A loop phenylalanine, followed by an isoleucine and two glycines, was the most distinctive residue of this site on a bacterial polymerase nucleotidyl transferase domain-containing protein. Arginines on nearby helices gave the nonpolar loop a charged border. All structures and binding effects described here were computed, and none was measured.

Target sequence: MPADLAYDEKGMGVDETLLNEIVRRVLSVARPDRIILFGSAATGQMTKDSDIDLLIVEPEPPNTRERSVEILHALVDIAYPFDVIVMRTERFERTKRFIGGIAYPANKYGRVIYEAA

Starting minibinder, 94 residues: PTLESVLESIEQRLRAKFAGRGVSVELIDGVIFIIAPDEQYAFDPPPDDEDLSIEEIIAVLRRGLRRFQNAEGGDPEIKRIVIDVVKEMIRELQ

Backbone model:
Amino acid sequence: MPADLAYDEKGMGVDETLLNEIVRRVLSVARPDRIILFGSAATGQMTKDSDIDLLIVEPEPPNTRERSVEILHALVDIAYPFDVIVMRTERFERTKRFIGGIAYPANKYGRVIYEAA
Amino acid sequence: PTLESVLESIEQRLRAKFAGRGVSVELIDGVIFIIAPDEQYAFDPPPDDEDLSIEEIIAVLRRGLRRFQNAEGGDPEIKRIVIDVVKEMIRELQ
């Protein structure tokens, strides 16, 4: 079964098959300790026009901007728009509970879809 | 100016605005932390790039400002003070 169904209008949000494929593709190019789904996809408020928001928490990425591009390329065949932010683990942990920080909404309202052992 | 020097200026203005109110302000690794008695805040612009043009610095500040404005929660007065200082800085850079 192709995993091209990105939206479940029965209020479950993003399909589990799609989430597993997202994780597989991210792991093909990055070594994160966490992948966090956030925004409307995580809160069950997705529409057909919504992006899938991902925060990739990686201990020592060589360059976070370049890593985000690599991840977008790995996701390109999935017929859904993605918004990918890569953040060093240290910065995520330092800022995740501060109102207004980049990591704050992902930490407070996000869904961890992958966590390294 | 550099993004770091602009953030240092924002930090100093916020320290002055919050003086005597039990709110501390620190700039650490490109993030301005504001610590109040009940809640804590960050002005956290996107990644630090040492060679930003003035236009790029303004864009970075505006992205951080939008995130801060849209963040749920917190004391409205503290948030307004931060927003106003950042907006003032953006205006001065233009």

The starting design served as the first reference, the best design so far against which a mutant was judged. Its third strand lay along target F98 and I99, with binder Q40 and A42 making backbone hydrogen bonds to I99. Binder F33 rested against target R94, T95 and F98, while binder D29 and D44 formed salt bridges with target R94 and R91, respectively.

Carrying E39S and Q40E, the modelled complex appeared about as stable as the reference, which stayed in place. Serine gave up the packing of binder E39 against target I99. Glutamate at position 40 still lay against target F98 and kept the bond to I99, a main-chain interaction that many residues can supply.

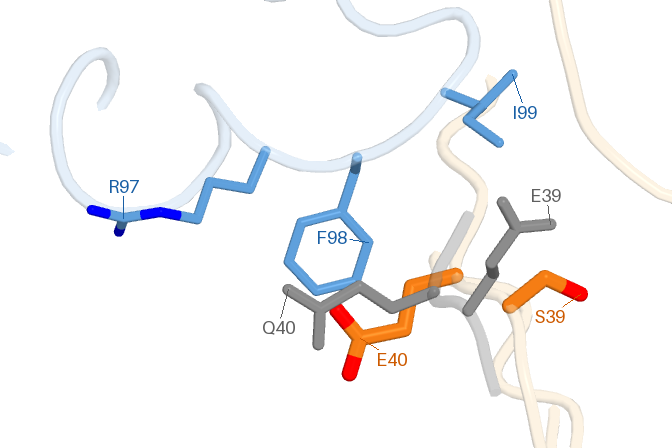
E39S and Q40E near target R97, F98 and I99, with old side chains gray, new ones orange and target residues blue. In every panel, a dashed line is a polar contact in that particular model; the text follows the consensus of the predictions, so the two can differ.

According to the prediction, the E39N and P46N mutant bound better than the reference. Binder N39 stayed against target I99, and N46 settled against target I102, which proline had only grazed. Binder D44 lost its contact with target G101 and its hydrogen bond to I102. A more pliable loop may have fitted better, though neither change was tested alone. Both were carried forward.

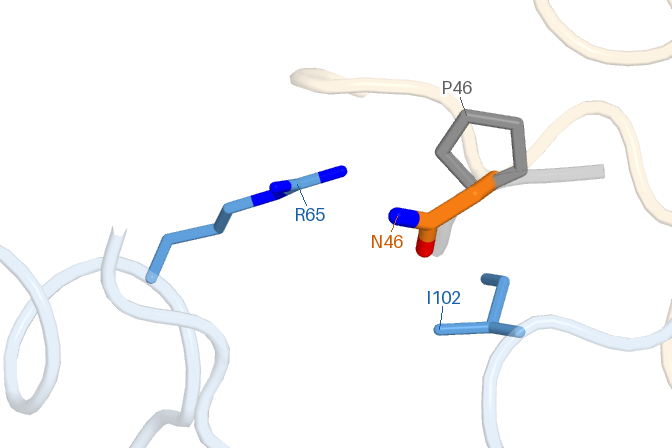
P46N with target R65 and I102.

The Y41D and F68W mutant behaved in the model as a severely compromised binder. Binder Y41 had packed against target I99, whereas aspartate hardly reached it, and tryptophan came to rest on target G100. Despite new contacts elsewhere, binder D29 lost its salt bridge and N39 its packing. A short, charged side chain probably suited this nonpolar surface poorly, but the tryptophan may also have contributed.

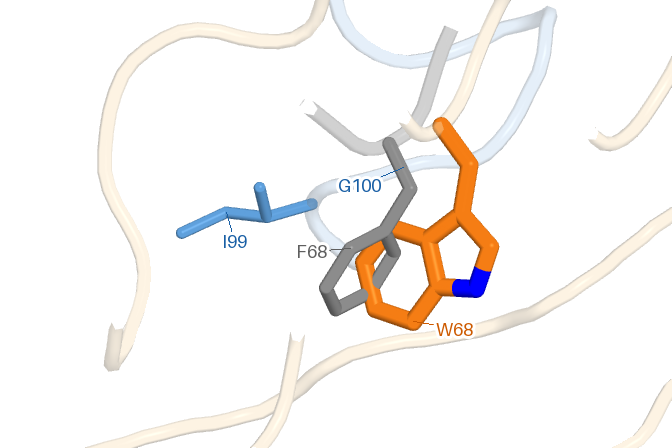
F68W beside target I99 and G100.

With Q40M and A71I, the predicted complex appeared far less stable than the reference. Methionine preserved the strand pairing but could not make glutamine's hydrogen bond to the target R97 backbone. Binder A71 had touched target I99; isoleucine instead met G100, Y104 and P105, while binder D44 and R67 lost packing. The added bulk may have displaced its neighbors.

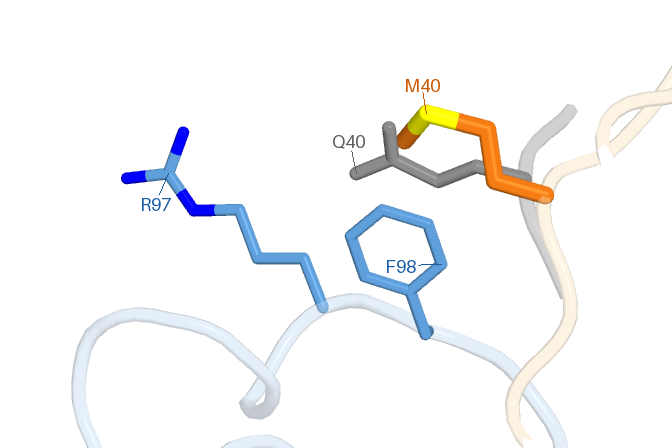
Q40M beside target R97 and F98.

The E4L and Q40P mutant was predicted to bind much like the reference and was not retained. Binder position 4 had no lasting target contact before or after. Proline kept the contacts with target F98 and I99 and, like methionine, lost the bond to R97. That bond therefore seemed dispensable, casting suspicion on A71I in the previous mutant.

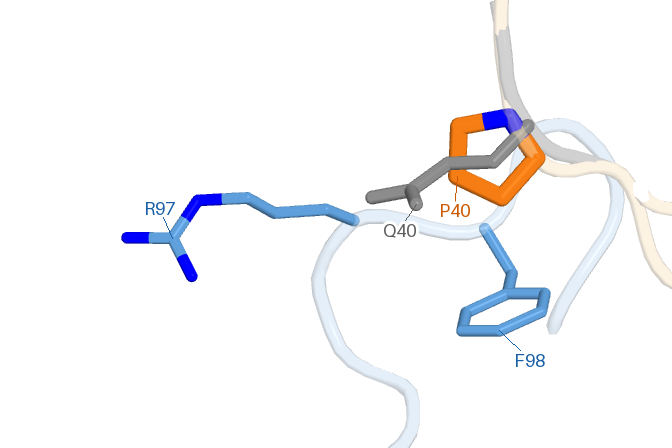
Q40P beside target R97 and F98.

The Y41R and D44P mutant was modelled as a much poorer binder. It could not be placed reliably on the target, so its contacts were unknown. In the reference, binder Y41 had covered target I99, and D44 had paired with target R91 and touched I102. Removing an aromatic ring and an acid, while adding positive charge near an arginine-rich site, plausibly cost too much.

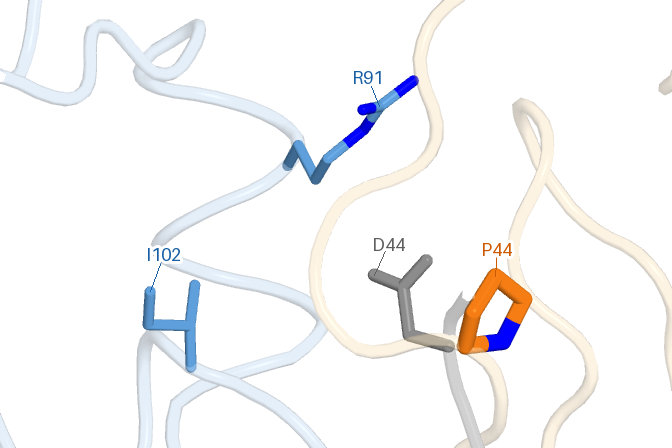
D44P with target R91 and I102.

Carrying A42V and A71V, the computed complex appeared less stable than the reference. Binder V42 added target T95 to alanine's contacts, and V71 reached beyond target I99 to G100 and Y104. Yet binder D44 lost its packing against target I102, and binder R67 against target G100, just as in the mutant containing A71I. Extra local contact did not guarantee a better overall fit.

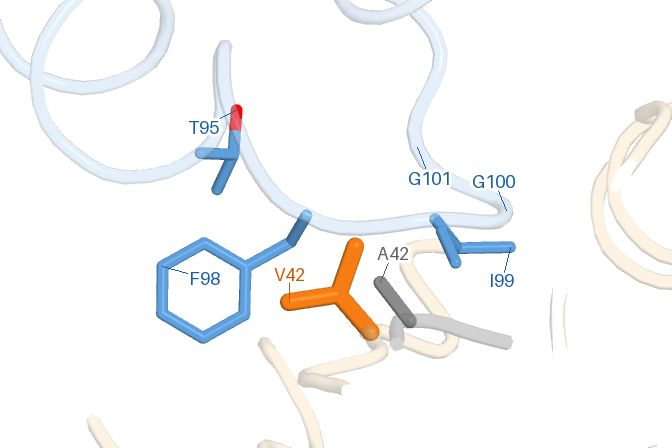
A42V among target T95, F98, I99, G100 and G101.

By the prediction, the F68L and E72R mutant bound about as well as the reference, which was kept. Leucine, like phenylalanine, only brushed target I99 and G100. Arginine lost the hydrogen bond from binder E72 to target Y109 and merely skimmed I99, suggesting that this bond contributed little.

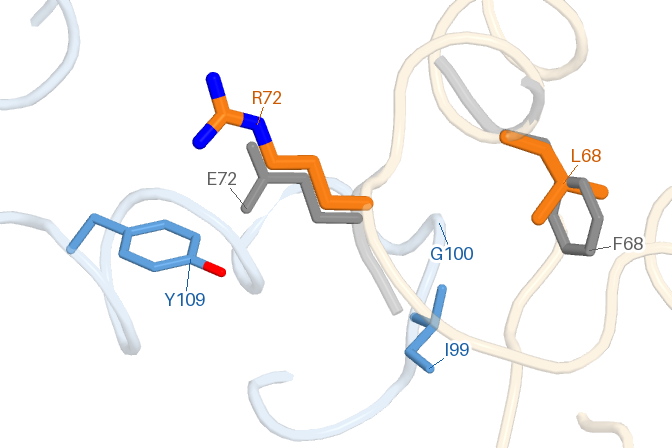
F68L and E72R near target I99, G100 and Y109.

The D29Q and R67Y mutant behaved computationally as an improved binder and became the reference. Binder R67 had lain against target G100 and I102; tyrosine spread across target F38, I85, I102 and P105, a hydrophobic patch well suited to a ring. Binder Q29 exchanged the salt bridge with target R94 for a hydrogen bond from its own backbone. Nearby, the backbones of binder I28 and G30 engaged target R94 and R91, respectively, and binder V31 met target T95, although binder D44 and N46 left target I102. Either change, or both, could have supplied the gain.

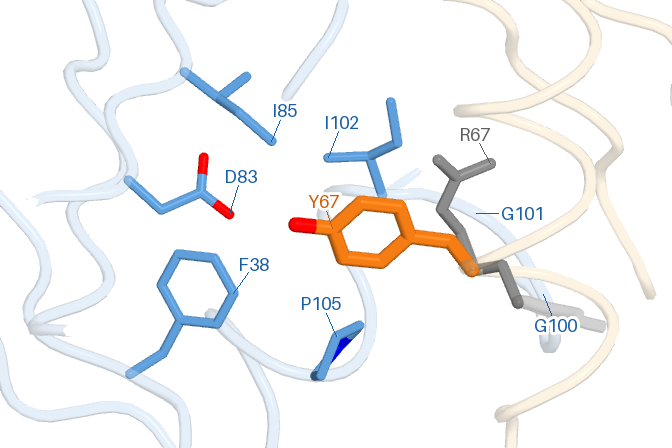
R67Y among target F38, I85, I102 and P105.

With R63Y and A71W, the modelled complex appeared less stable than the new reference. Both binder positions had made only glancing contact; now Y63 lay against target I85 and W71 against target G100. However, binder Y67 lost target P105, and binder E72 lost its bond to target Y109. Once again, enlarging position 71 accompanied losses nearby.

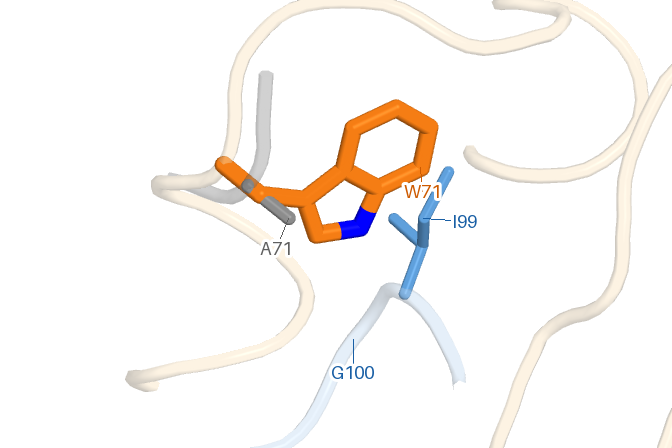
A71W beside target I99 and G100.

According to the prediction, the Q29W and G74W mutant bound far worse than the reference. Binder W29 leaned on target R94 and switched its backbone bond to R91, while binder W74 pressed on target I99, which glycine had scarcely reached. Hydrogen bonds from binder I28, Q40 and E72 disappeared, so the large rings may have shifted the fit across the interface.

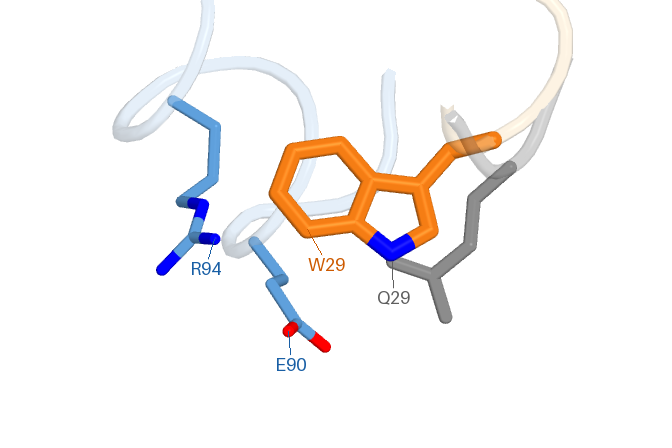
Q29W near target E90 and R94.

The Q40E and Y67W mutant behaved in the model as roughly equivalent to the reference and was not adopted. Glutamate kept the strand pairing without the bond to target R97. Tryptophan held target I85 and I102 but lacked tyrosine's contacts with F38 and P105. Either aromatic ring apparently served this patch.

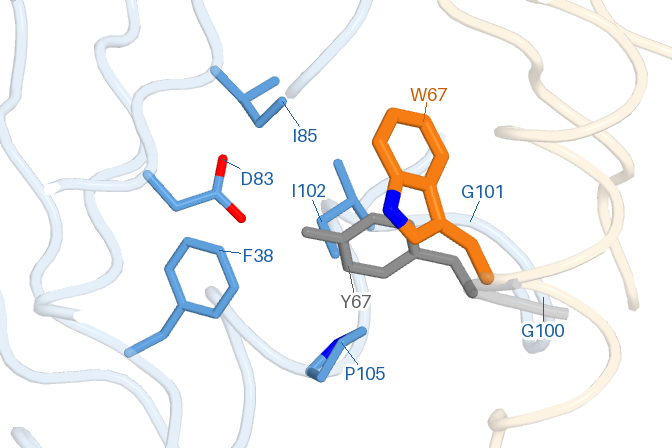
Y67W among target F38, I85, I102 and P105.

Carrying F33E and Y67N, the complex was predicted to be far less stable than the reference, and no trustworthy bound arrangement emerged. Binder F33 had covered target T95 and F98, and binder Y67 the patch around target I85. Polar replacements presumably weakened both areas of packing, though their separate costs were unknown.

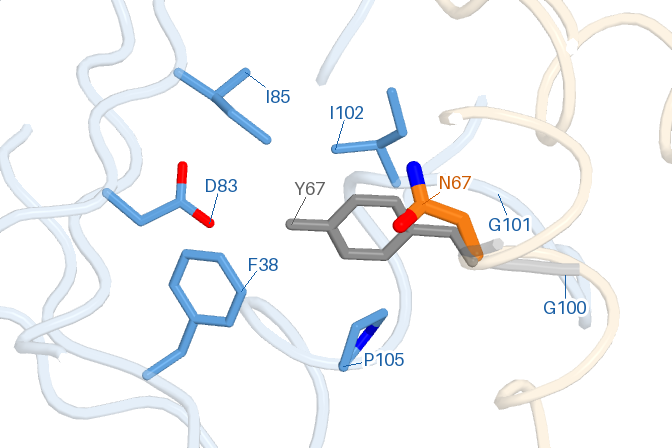
Y67N laid onto the earlier design's pose, near target F38, I85, I102 and P105.

The D48Y and E56D mutant was computed to bind much like the reference, which remained. Tyrosine lost the salt bridge from binder D48 to target R88, but stayed on target T64 and gained packing and a hydrogen bond with R65. Shortening binder E56 broke its salt bridge to target R65. The gains and losses may have cancelled.

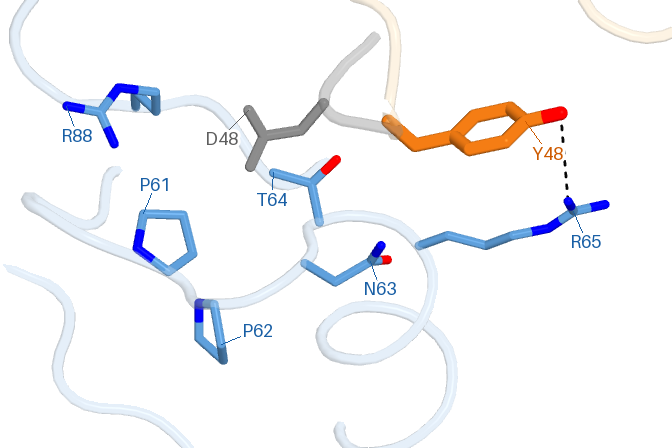
D48Y near target N63, T64, R65 and R88.

The F33K and A42L mutant behaved as a compromised binder in the prediction. Lysine kept phenylalanine's contact with target F98 but lost T95. Leucine reached target T95, yet lost the backbone bond that binder A42 had made to target G101. Binder I28, V31 and Q40 also lost contacts. Together with A42V, this suggested limited room at position 42, although neither change was isolated.

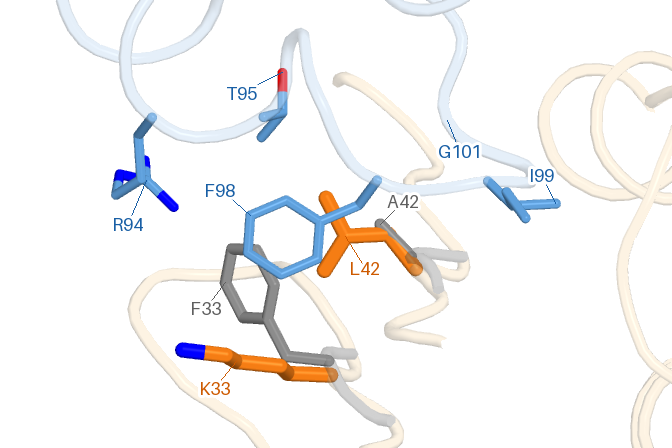
F33K and A42L near target R94, T95, F98, I99 and G101.

With P47D and L52I, the modelled complex appeared more stable than the reference, and both changes were carried forward. Binder P47 had only skimmed target T64 and R91, whereas aspartate formed a salt bridge with target R65. Binder position 52 hardly met that arginine before or after, making the new charge pair the likelier explanation.

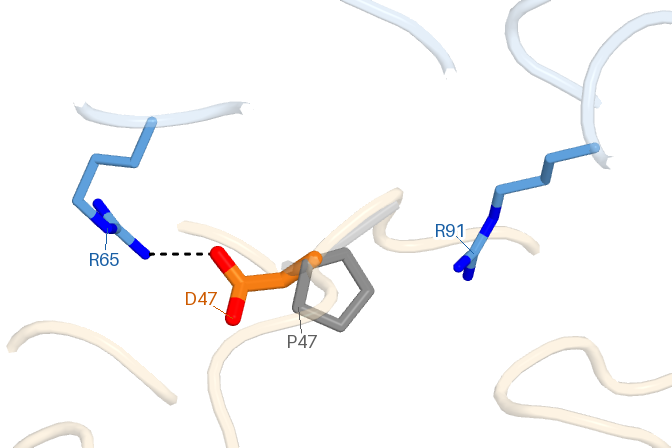
P47D with target R65 and R91.

The prediction had the G30Y and D47A mutant binding far worse than the reference, with no dependable placement on the target. Alanine removed the charge that had paired with target R65, and tyrosine replaced a loop glycine whose backbone had bonded to target R91. Earlier designs had docked without binder D47, so suspicion fell on the loss of glycine, which permits backbone angles that other residues resist.

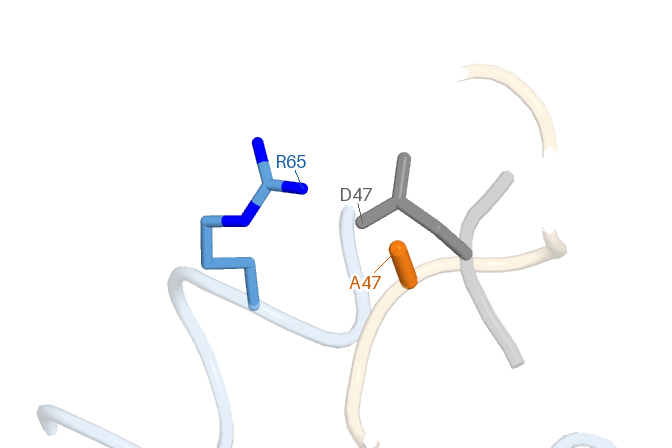
D47A beside target R65.

The F68V and E72M mutant was modelled as a binder about equivalent to the reference and did not replace it. Valine still rested on target G100 but lacked phenylalanine's backbone bond to it. Methionine gave up the bond to target Y109, and binder R66 lost a salt bridge with target D83. The contacts did not explain why these losses cost so little.

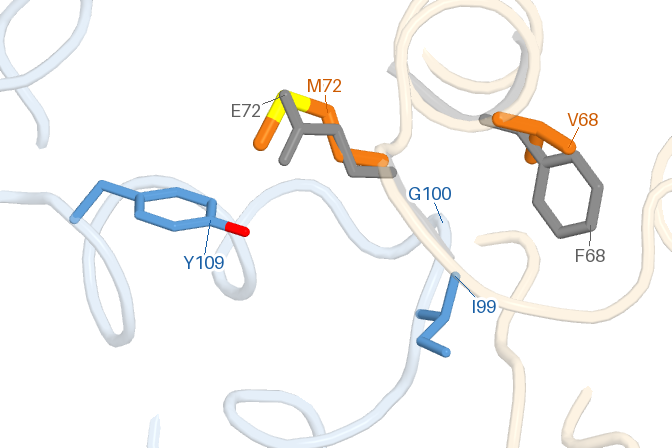
F68V and E72M near target I99, G100 and Y109.

The best design overall combined D29Q, E39N, P46N, P47D, L52I and R67Y. It was predicted to bind far better than the starting design, through a confidently modelled interface.

Final sequence: PTLESVLESIEQRLRAKFAGRGVSVELIQGVIFIIAPDNQYAFDPNDDDEDISIEEIIAVLRRGLRYFQNAEGGDPEIKRIVIDVVKEMIRELQ

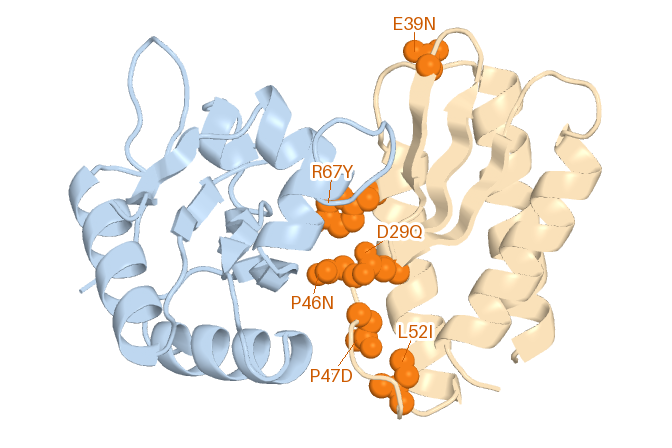
The whole final complex, with the target pale blue, the binder pale orange and side chains that differ from the start as orange spheres.

The predictions favored a binder that paired a strand with the target loop from F98 to G101. On that binder strand, position 40 tolerated glutamine, glutamate or proline, while the better designs kept an aromatic Y41 and a small A42. Nonpolar packing came from binder F33 on target T95 and F98, and from tyrosine or tryptophan at binder position 67 on target I85 and I102. Around this core, acidic binder D44 and D47 met target R91 and R65, and the backbone of binder residues 28 to 30 engaged target R94 and R91.

Because changes came in pairs, the warnings remained inferences. The predictions argued against larger side chains at binder positions 30, 42 and 71, tryptophans at 29 and 74, proline in place of the acid at 44, and charged or small polar replacements for the rings at 33, 41 and 67.